Student: The target is a sulfurtransferase TusA family protein from Halocatena marina: MTTHKTAEVLDTTGQNCPMPVVKTKQTIDQLEEGAILEVLATDPGSMSDLAGWAAATSDVELIEQDERSEIFTHYVRKTDS

The starting binder is an antibody Fv: VH: QVQLVQSGAEVKKPGSSVKVSCKASGGSISRLLISWVRQAPGQGLEWMGWIMLNKGQTNYAQKFQGRVIITADESSNTAYMELNSLKSEDTAVYYCAKAAVTWSANRDEILSFYLDIWGQGTMVTVSS VL: DIVLTQTPLSLPVSLGDQASISCRSSQSLVDSNGYTFLHWYLQKPGQSPKLLIYKVSNRDSGVPDRFSGSGSGTDFTLKISRVEAEDLGVYFCSQTTKSGTSTFGAGTKLELK

Predicted complex (target, then binder):
Amino acid sequence: MTTHKTAEVLDTTGQNCPMPVVKTKQTIDQLEEGAILEVLATDPGSMSDLAGWAAATSDVELIEQDERSEIFTHYVRKTDS
Amino acid sequence: QVQLVQSGAEVKKPGSSVKVSCKASGGSISRLLISWVRQAPGQGLEWMGWIMLNKGQTNYAQKFQGRVIITADESSNTAYMELNSLKSEDTAVYYCAKAAVTWSANRDEILSFYLDIWGQGTMVTVSS
Amino acid sequence: DIVLTQTPLSLPVSLGDQASISCRSSQSLVDSNGYTFLHWYLQKPGQSPKLLIYKVSNRDSGVPDRFSGSGSGTDFTLKISRVEAEDLGVYFCSQTTKSGTSTFGAGTKLELK
Repeated sequence: MTTHKTAEVLDTTGQNCPMPVVKTKQTIDQLEEGAILEVLATDPGSMSDLAGWAAATSDVELIEQDERSEIFTHYVRKTDS
Repeated sequence: QVQLVQSGAEVKKPGSSVKVSCKASGGSISRLLISWVRQAPGQGLEWMGWIMLNKGQTNYAQKFQGRVIITADESSNTAYMELNSLKSEDTAVYYCAKAAVTWSANRDEILSFYLDIWGQGTMVTVSS
Repeated sequence: DIVLTQTPLSLPVSLGDQASISCRSSQSLVDSNGYTFLHWYLQKPGQSPKLLIYKVSNRDSGVPDRFSGSGSGTDFTLKISRVEAEDLGVYFCSQTTKSGTSTFGAGTKLELK
């Protein structure tokens, strides 16, 4: 695999904390183990919020975070629960 | 949208230094990763280094380590590239560019970047 | 340093042709997390370079879908399905692996026959 292959794109642009985390949790709970969720956000607080949430959550892994202008993209993998 | 406007062309003698400016608008220089790339006449692109002011970080290509100093000034919203001990082979167009950044999961490490907005370029000619 | 070798260095075409540009890396561009940071830039005559494709296959905003990027490991390809006059210029591949550094290929000039 040479790039991220995402199972789904979740658009949370325009939404402020904590909504990117809340929606990410809701969406990834519905995905199969190994799936990668691409989360789009415009709130810069999403960078630390998703990192903190993923670090505290045993069945997810934050793979990387892209920052381009005012768009933040978070790649979250569903792992074993 | 971010725009980058660079200082004008310069003619320099071998052994001297040049400092090229890159003024940002539409965004704060302190939040941007600004990279410098040069292009000798008729040649390809050569990455020189980058700065990210709000992280207090710089990174230089090994070829330019010790000769290049990249800085930024938040109050003027301007990044600078200084190249010392100029030689004729340093004759080139020097570009600044803003990056899109890929961060590691813990956000203390830049994993990768790509250059999405470029300045107009600054011709630096080194001749005796 | 990671060396990127582009072929061909010059690609003469007629408008409407399909074009294919190769970029080969001296080392695998897949990092320890499985990511590949290979990008393509287009420099039109007299202009600054502009981002075309990032992370192998993602078109930048406003880039027509006739452009596609593909590849893995050490071998990458940029294809243009139908060349238009606005596509002429020099194409550079670039890598930015996990070290936070970058190198460029030597460029491929797409020009009219």

Where is the site?

Tutor: It centres on the strand from Leu62 to Arg68, rich in acidic residues, with the following loop, helical Met47, Ser48 and Ala51, and the N-terminus. Target residues have no prefix; H: and L: mark the antibody's heavy and light chains, each numbered sequentially. All structures and binding changes here are computed, not measured. Each mutant is compared with the template, the best design so far, initially the starting Fv, which has no reliable pose.

Student: Is binding lower or higher after H:Leu111→Phe, in CDR-H3?

Tutor: Neither; it is predicted to be essentially the same. The new ring finds no lasting contact with the target, and the template stays.

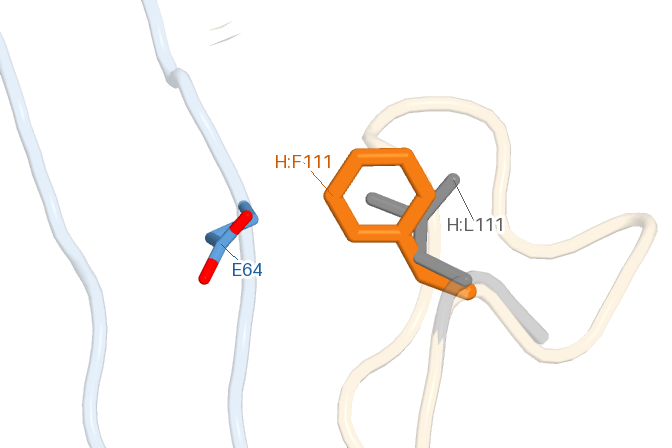
H:Leu111→Phe near target Glu64, with the old side chain gray, the new one orange and target residues blue. In every panel, a dashed line is a polar contact in that particular model; some don't hold up in repeat predictions, and the text doesn't count them.

Student: Do H:Thr102→Tyr in CDR-H3 and L:Tyr35→Phe in CDR-L1 together damage binding?

Tutor: They do; predicted binding suffers. Neither template nor mutant docks convincingly, so contacts cannot explain the loss.

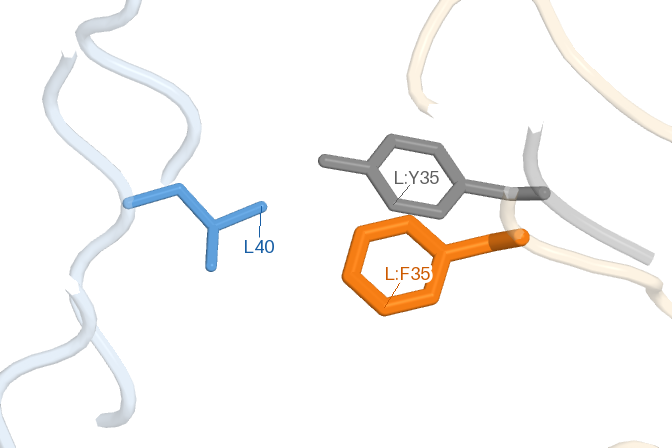
L:Tyr35→Phe with target Leu40, the old binder laid onto the new pose.

Student: Would H:Ala105→Gly, in CDR-H3, make a stronger or weaker candidate?

Tutor: Far stronger, the model suggests, and it becomes the template. A defined pose emerges, with the glycine's backbone hydrogen-bonded to that of Ile63. Losing the methyl group may give the loop the room or flexibility to lie against the target's strand.

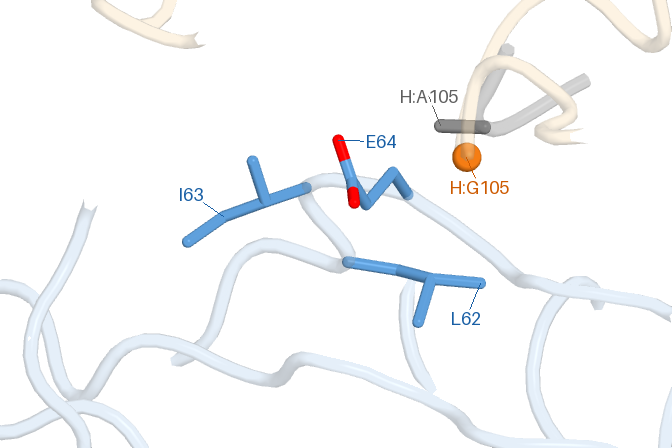
H:Ala105→Gly beside target Leu62, Ile63 and Glu64.

Student: Is complex formation favoured or disfavoured by H:Trp103→Met, in the same loop?

Tutor: Strongly disfavoured in the prediction. The tryptophan rests against Met47 and Gln65, pairs backbones with Gln65 and hydrogen-bonds to Glu67. With methionine, the pose becomes uncertain. It is hydrophobic too, but lacks the broad ring and its NH donor, which probably anchor the loop.

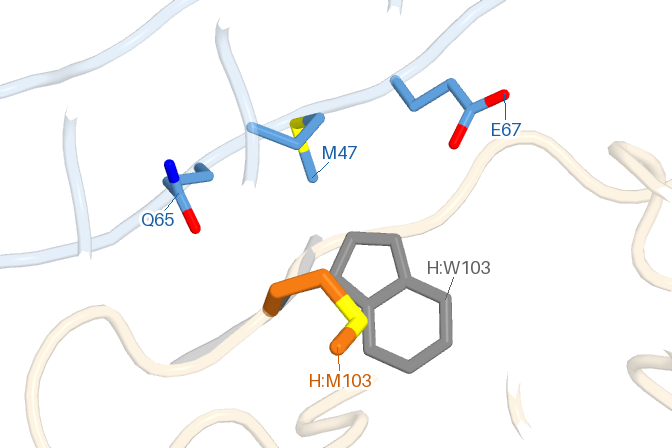
H:Trp103→Met with target Met47, Gln65 and Glu67.

Student: Does binding rise or fall with the framework mutation L:Tyr54→Arg?

Tutor: Neither; computed binding hardly moves, so the template stays. The tyrosine only grazes Arg68, while arginine puts a like charge near it. L:Tyr35 loses a hydrogen bond to His4, and L:Lys55 its salt bridge to Glu64. New packing may compensate: H:Thr102 on Asp66, H:Leu111 on Glu64 and L:Tyr35 on Tyr75.

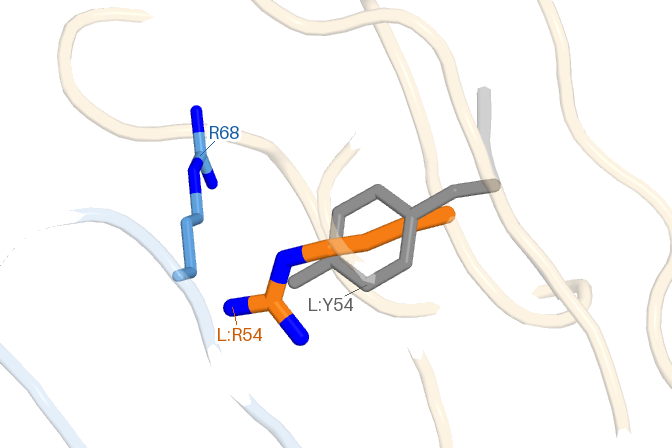
L:Tyr54→Arg beside target Arg68.

Student: Assess whether H:Asp116→Glu, in CDR-H3, damages binding.

Tutor: It doesn't; predicted binding improves, and this is the new template. Aspartate already forms a salt bridge with Arg68. Glutamate keeps it and adds hydrogen bonds to Ser69, including its backbone, presumably because the extra methylene extends its reach. L:Tyr54 now also lies against Arg68 and hydrogen-bonds to it.

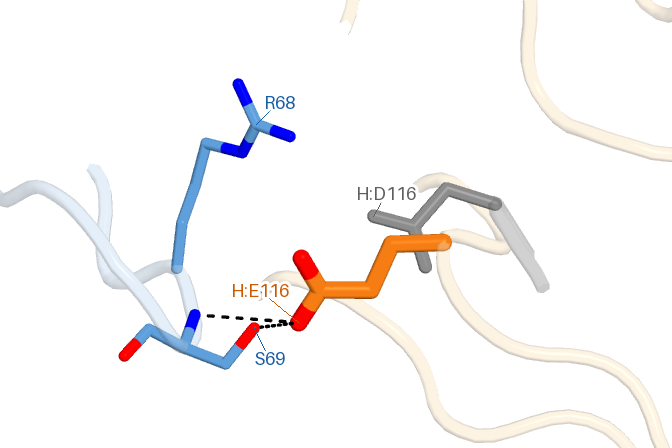
H:Asp116→Glu with target Arg68 and Ser69.

Student: Is the nearby H:Tyr114→His a stronger or weaker candidate?

Tutor: Much weaker, by the prediction. Tyrosine hydrogen-bonds to Asp66 and leans on Arg68, whereas histidine holds no stable contact. Both H:Glu116 and L:Asp60 lose their salt bridges to Arg68, and a little new packing on Ser69 and Thr3 seems poor compensation.

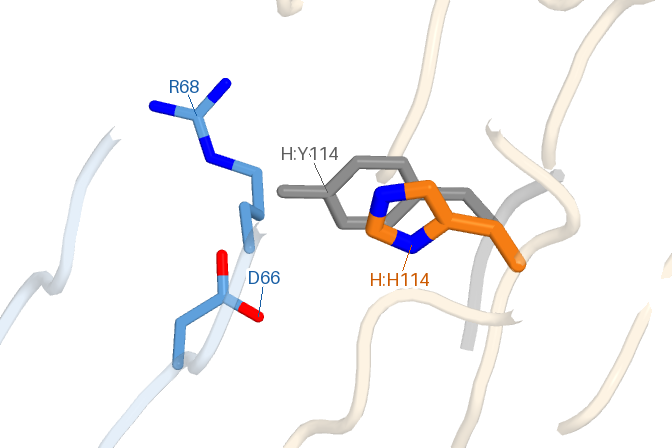
H:Tyr114→His with target Asp66 and Arg68.

Student: Does H:Ala100→Pro, in CDR-H3, favour or disfavour the complex?

Tutor: It is predicted to disfavour it heavily. Alanine sits against Arg68; with proline, no dependable pose remains. The rigid ring may crowd that spot or distort the loop's backbone.

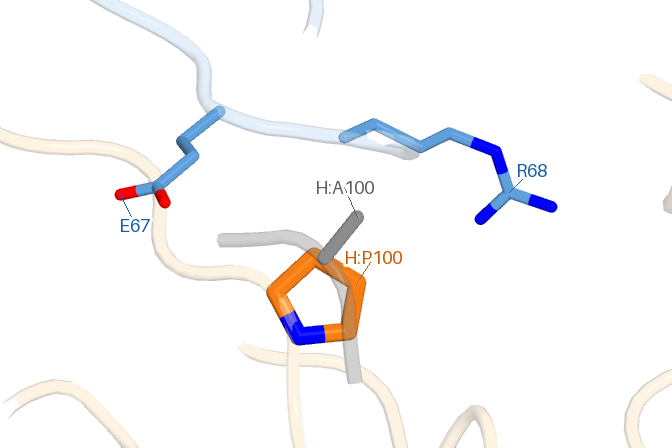
H:Ala100→Pro near target Glu67 and Arg68.

Student: Is binding lower or higher with H:Ala100→Arg plus H:Leu111→His?

Tutor: Far lower, as modelled. In the template, the alanine touches Arg68 and the leucine just brushes Glu64; the mutant has no settled pose. A bulky positive residue beside Arg68 is a plausible culprit, but this pair alone cannot show that.

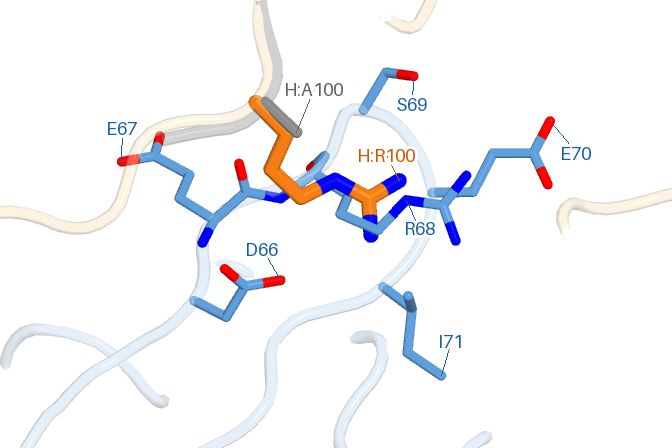
H:Ala100→Arg against target Asp66 to Ile71, the variant laid onto the earlier design's pose.

Student: Does combining H:Leu111→Phe with L:Tyr54→Arg harm binding?

Tutor: It does; predicted binding suffers badly. Phenylalanine, like leucine, only skims Glu64. The arginine still packs on Arg68, but trades tyrosine's hydrogen bond for a like charge, and H:Glu116 loses its salt bridge there. Each mutation was neutral in an earlier template. Perhaps L:Tyr54 matters more now that it engages Arg68, though the two effects are not separated here.

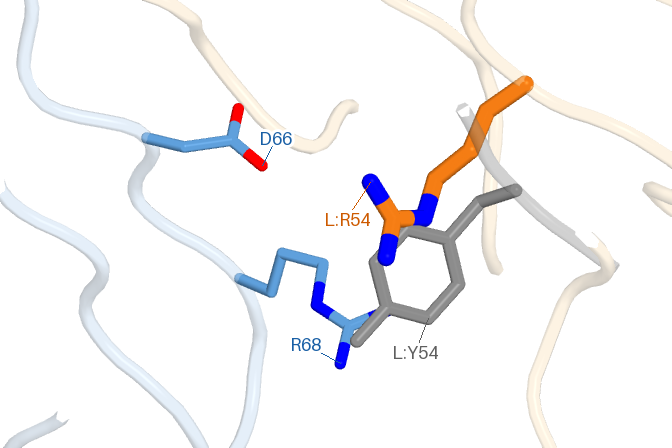
L:Tyr54→Arg near target Asp66 and Arg68.

Student: Would H:Gly105→Leu with L:Tyr54→His be stronger or weaker?

Tutor: Far weaker, the model indicates. The template has glycine's backbone bond to Ile63 and tyrosine's hold on Arg68, while the mutant cannot be placed reliably. Leucine may crowd the strand and histidine may fall short of Arg68; either could contribute.

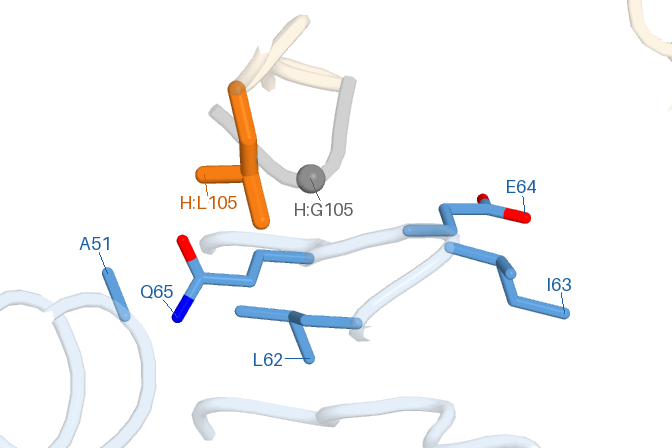
H:Gly105→Leu with target Ala51 and Leu62 to Gln65.

Student: Is complex formation favoured or disfavoured by L:Gly34→Leu with L:Tyr35→Arg, both in CDR-L1?

Tutor: Favoured in the prediction, and both enter the template. The glycine has no persistent contact, and leucine only brushes Thr3. Where tyrosine simply lies against Glu64, arginine adds a salt bridge to it and packs on Thr3 and His4. H:Arg107 also gains packing on Met47 and Gln65. Charge pairing is a likely contributor, although neither mutation is tested alone.

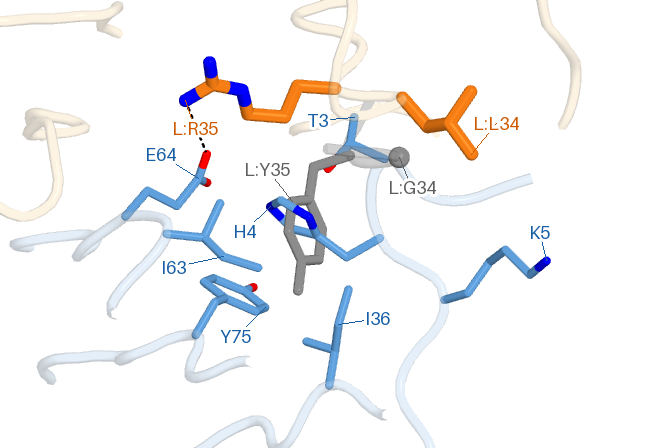
L:Gly34→Leu and L:Tyr35→Arg with target residues including Thr3, His4 and Glu64.

Student: Is binding lower or higher after H:Ala100→Arg by itself?

Tutor: Much lower, according to the model. Alanine's contact with Arg68 gives way to an uncertain pose, so this mutation is damaging even without H:Leu111→His. Since proline also fares badly, tight space is a reasonable inference, perhaps with charge repulsion added for arginine.

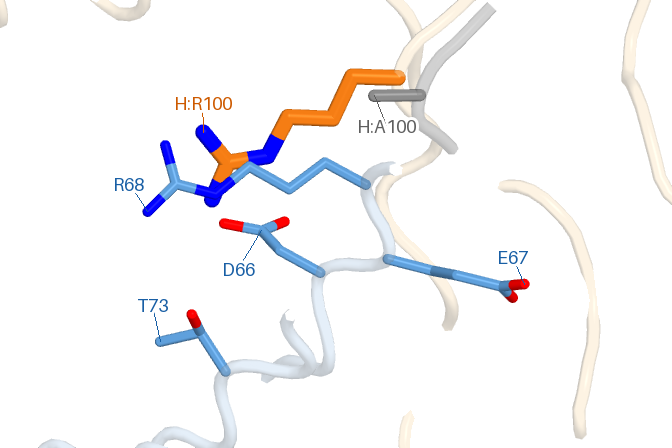
H:Ala100→Arg with target Asp66, Glu67, Arg68 and Thr73.

Student: Does H:Tyr114→Asn damage binding?

Tutor: It doesn't; predicted binding is stable, and the template stays. Tyrosine's hydrogen bond to Asp66 and packing on Asp66 and Arg68 are exchanged for a hydrogen bond to Arg68. H:Trp103 loses its bond to Glu67, and L:Tyr54 its bond to Arg68. The ring therefore seems dispensable here. Unlike histidine earlier, asparagine keeps a polar contact and spares the Arg68 salt bridges, which may explain the difference.

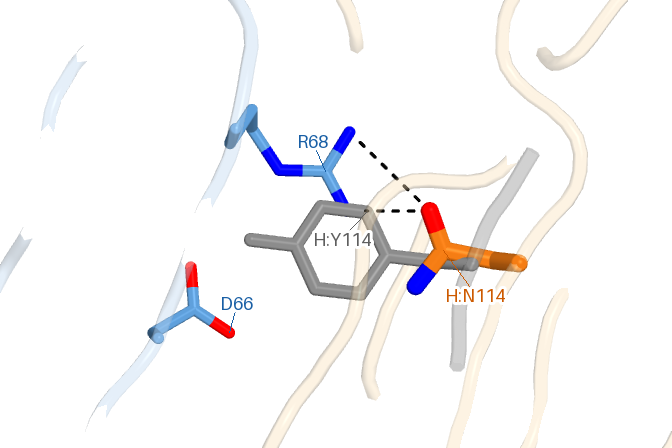
H:Tyr114→Asn with target Asp66 and Arg68.

Student: Would H:Trp103→Ser with H:Gly105→Trp make a stronger or weaker candidate?

Tutor: Far weaker, the prediction says, with no trustworthy pose. Serine replaces the residue linking Met47, Gln65 and Glu67, while tryptophan brings bulk where glycine lightly touches Ala51 and Leu62 to Gln65. Both changes plausibly hurt, but their shares are unknown.

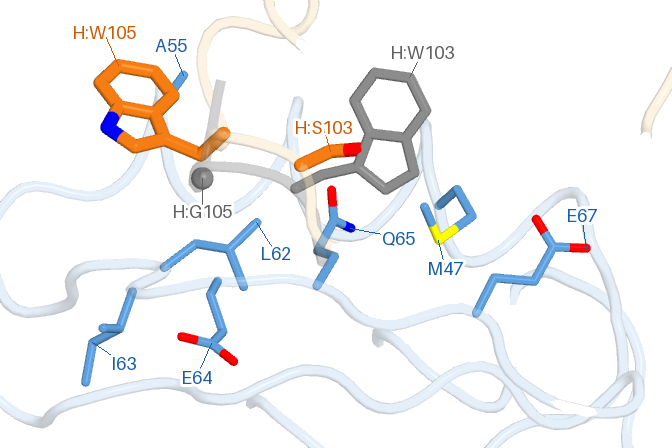
H:Trp103→Ser and H:Gly105→Trp with target Met47, Ala55, Leu62 to Gln65 and Glu67.

Student: Which design is best overall?

Tutor: The one carrying H:Ala105→Gly, H:Asp116→Glu, L:Gly34→Leu and L:Tyr35→Arg: VH: QVQLVQSGAEVKKPGSSVKVSCKASGGSISRLLISWVRQAPGQGLEWMGWIMLNKGQTNYAQKFQGRVIITADESSNTAYMELNSLKSEDTAVYYCAKAAVTWSGNRDEILSFYLEIWGQGTMVTVSS VL: DIVLTQTPLSLPVSLGDQASISCRSSQSLVDSNLRTFLHWYLQKPGQSPKLLIYKVSNRDSGVPDRFSGSGSGTDFTLKISRVEAEDLGVYFCSQTTKSGTSTFGAGTKLELK

It is predicted to bind far better than the starting Fv, with moderate confidence in its interface.

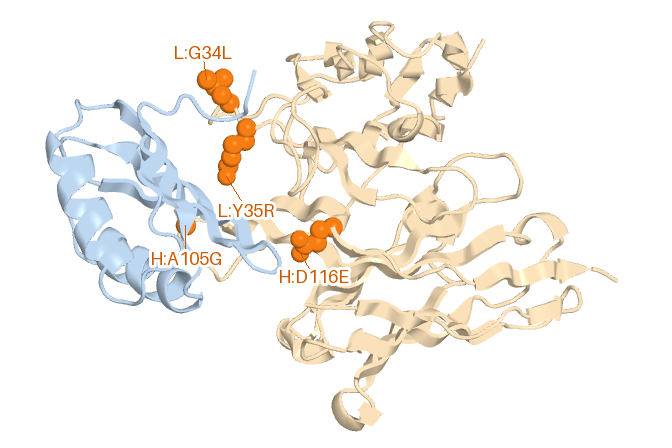
The whole final complex, with the target pale blue, the binder pale orange and side chains that differ from the start as orange spheres.

Student: What does this target want from a binder?

Tutor: The predictions favour a CDR-H3 that pairs with the strand's backbone, H:Val101 to Glu67 and H:Trp103 to Gln65. That loop seems to need small residues at H:100 and H:105, alanine and glycine respectively, and tryptophan's large ring at H:103, which joins H:Arg107 against Met47.

They also favour matched charges. Glu64 takes the positive L:Arg35 and L:Lys55, the latter also pairing with Asp66, which hydrogen-bonds to H:Thr102. Arg68 takes L:Asp60 and L:Tyr54, while glutamate at H:116 lies against it and reaches Ser69. At H:114, a hydrogen-bonding tyrosine or asparagine serves.

Avoid histidine at H:114, proline or arginine at H:100, added bulk at H:105 and loss of the H:103 ring, and be wary of positive charge beside Arg68.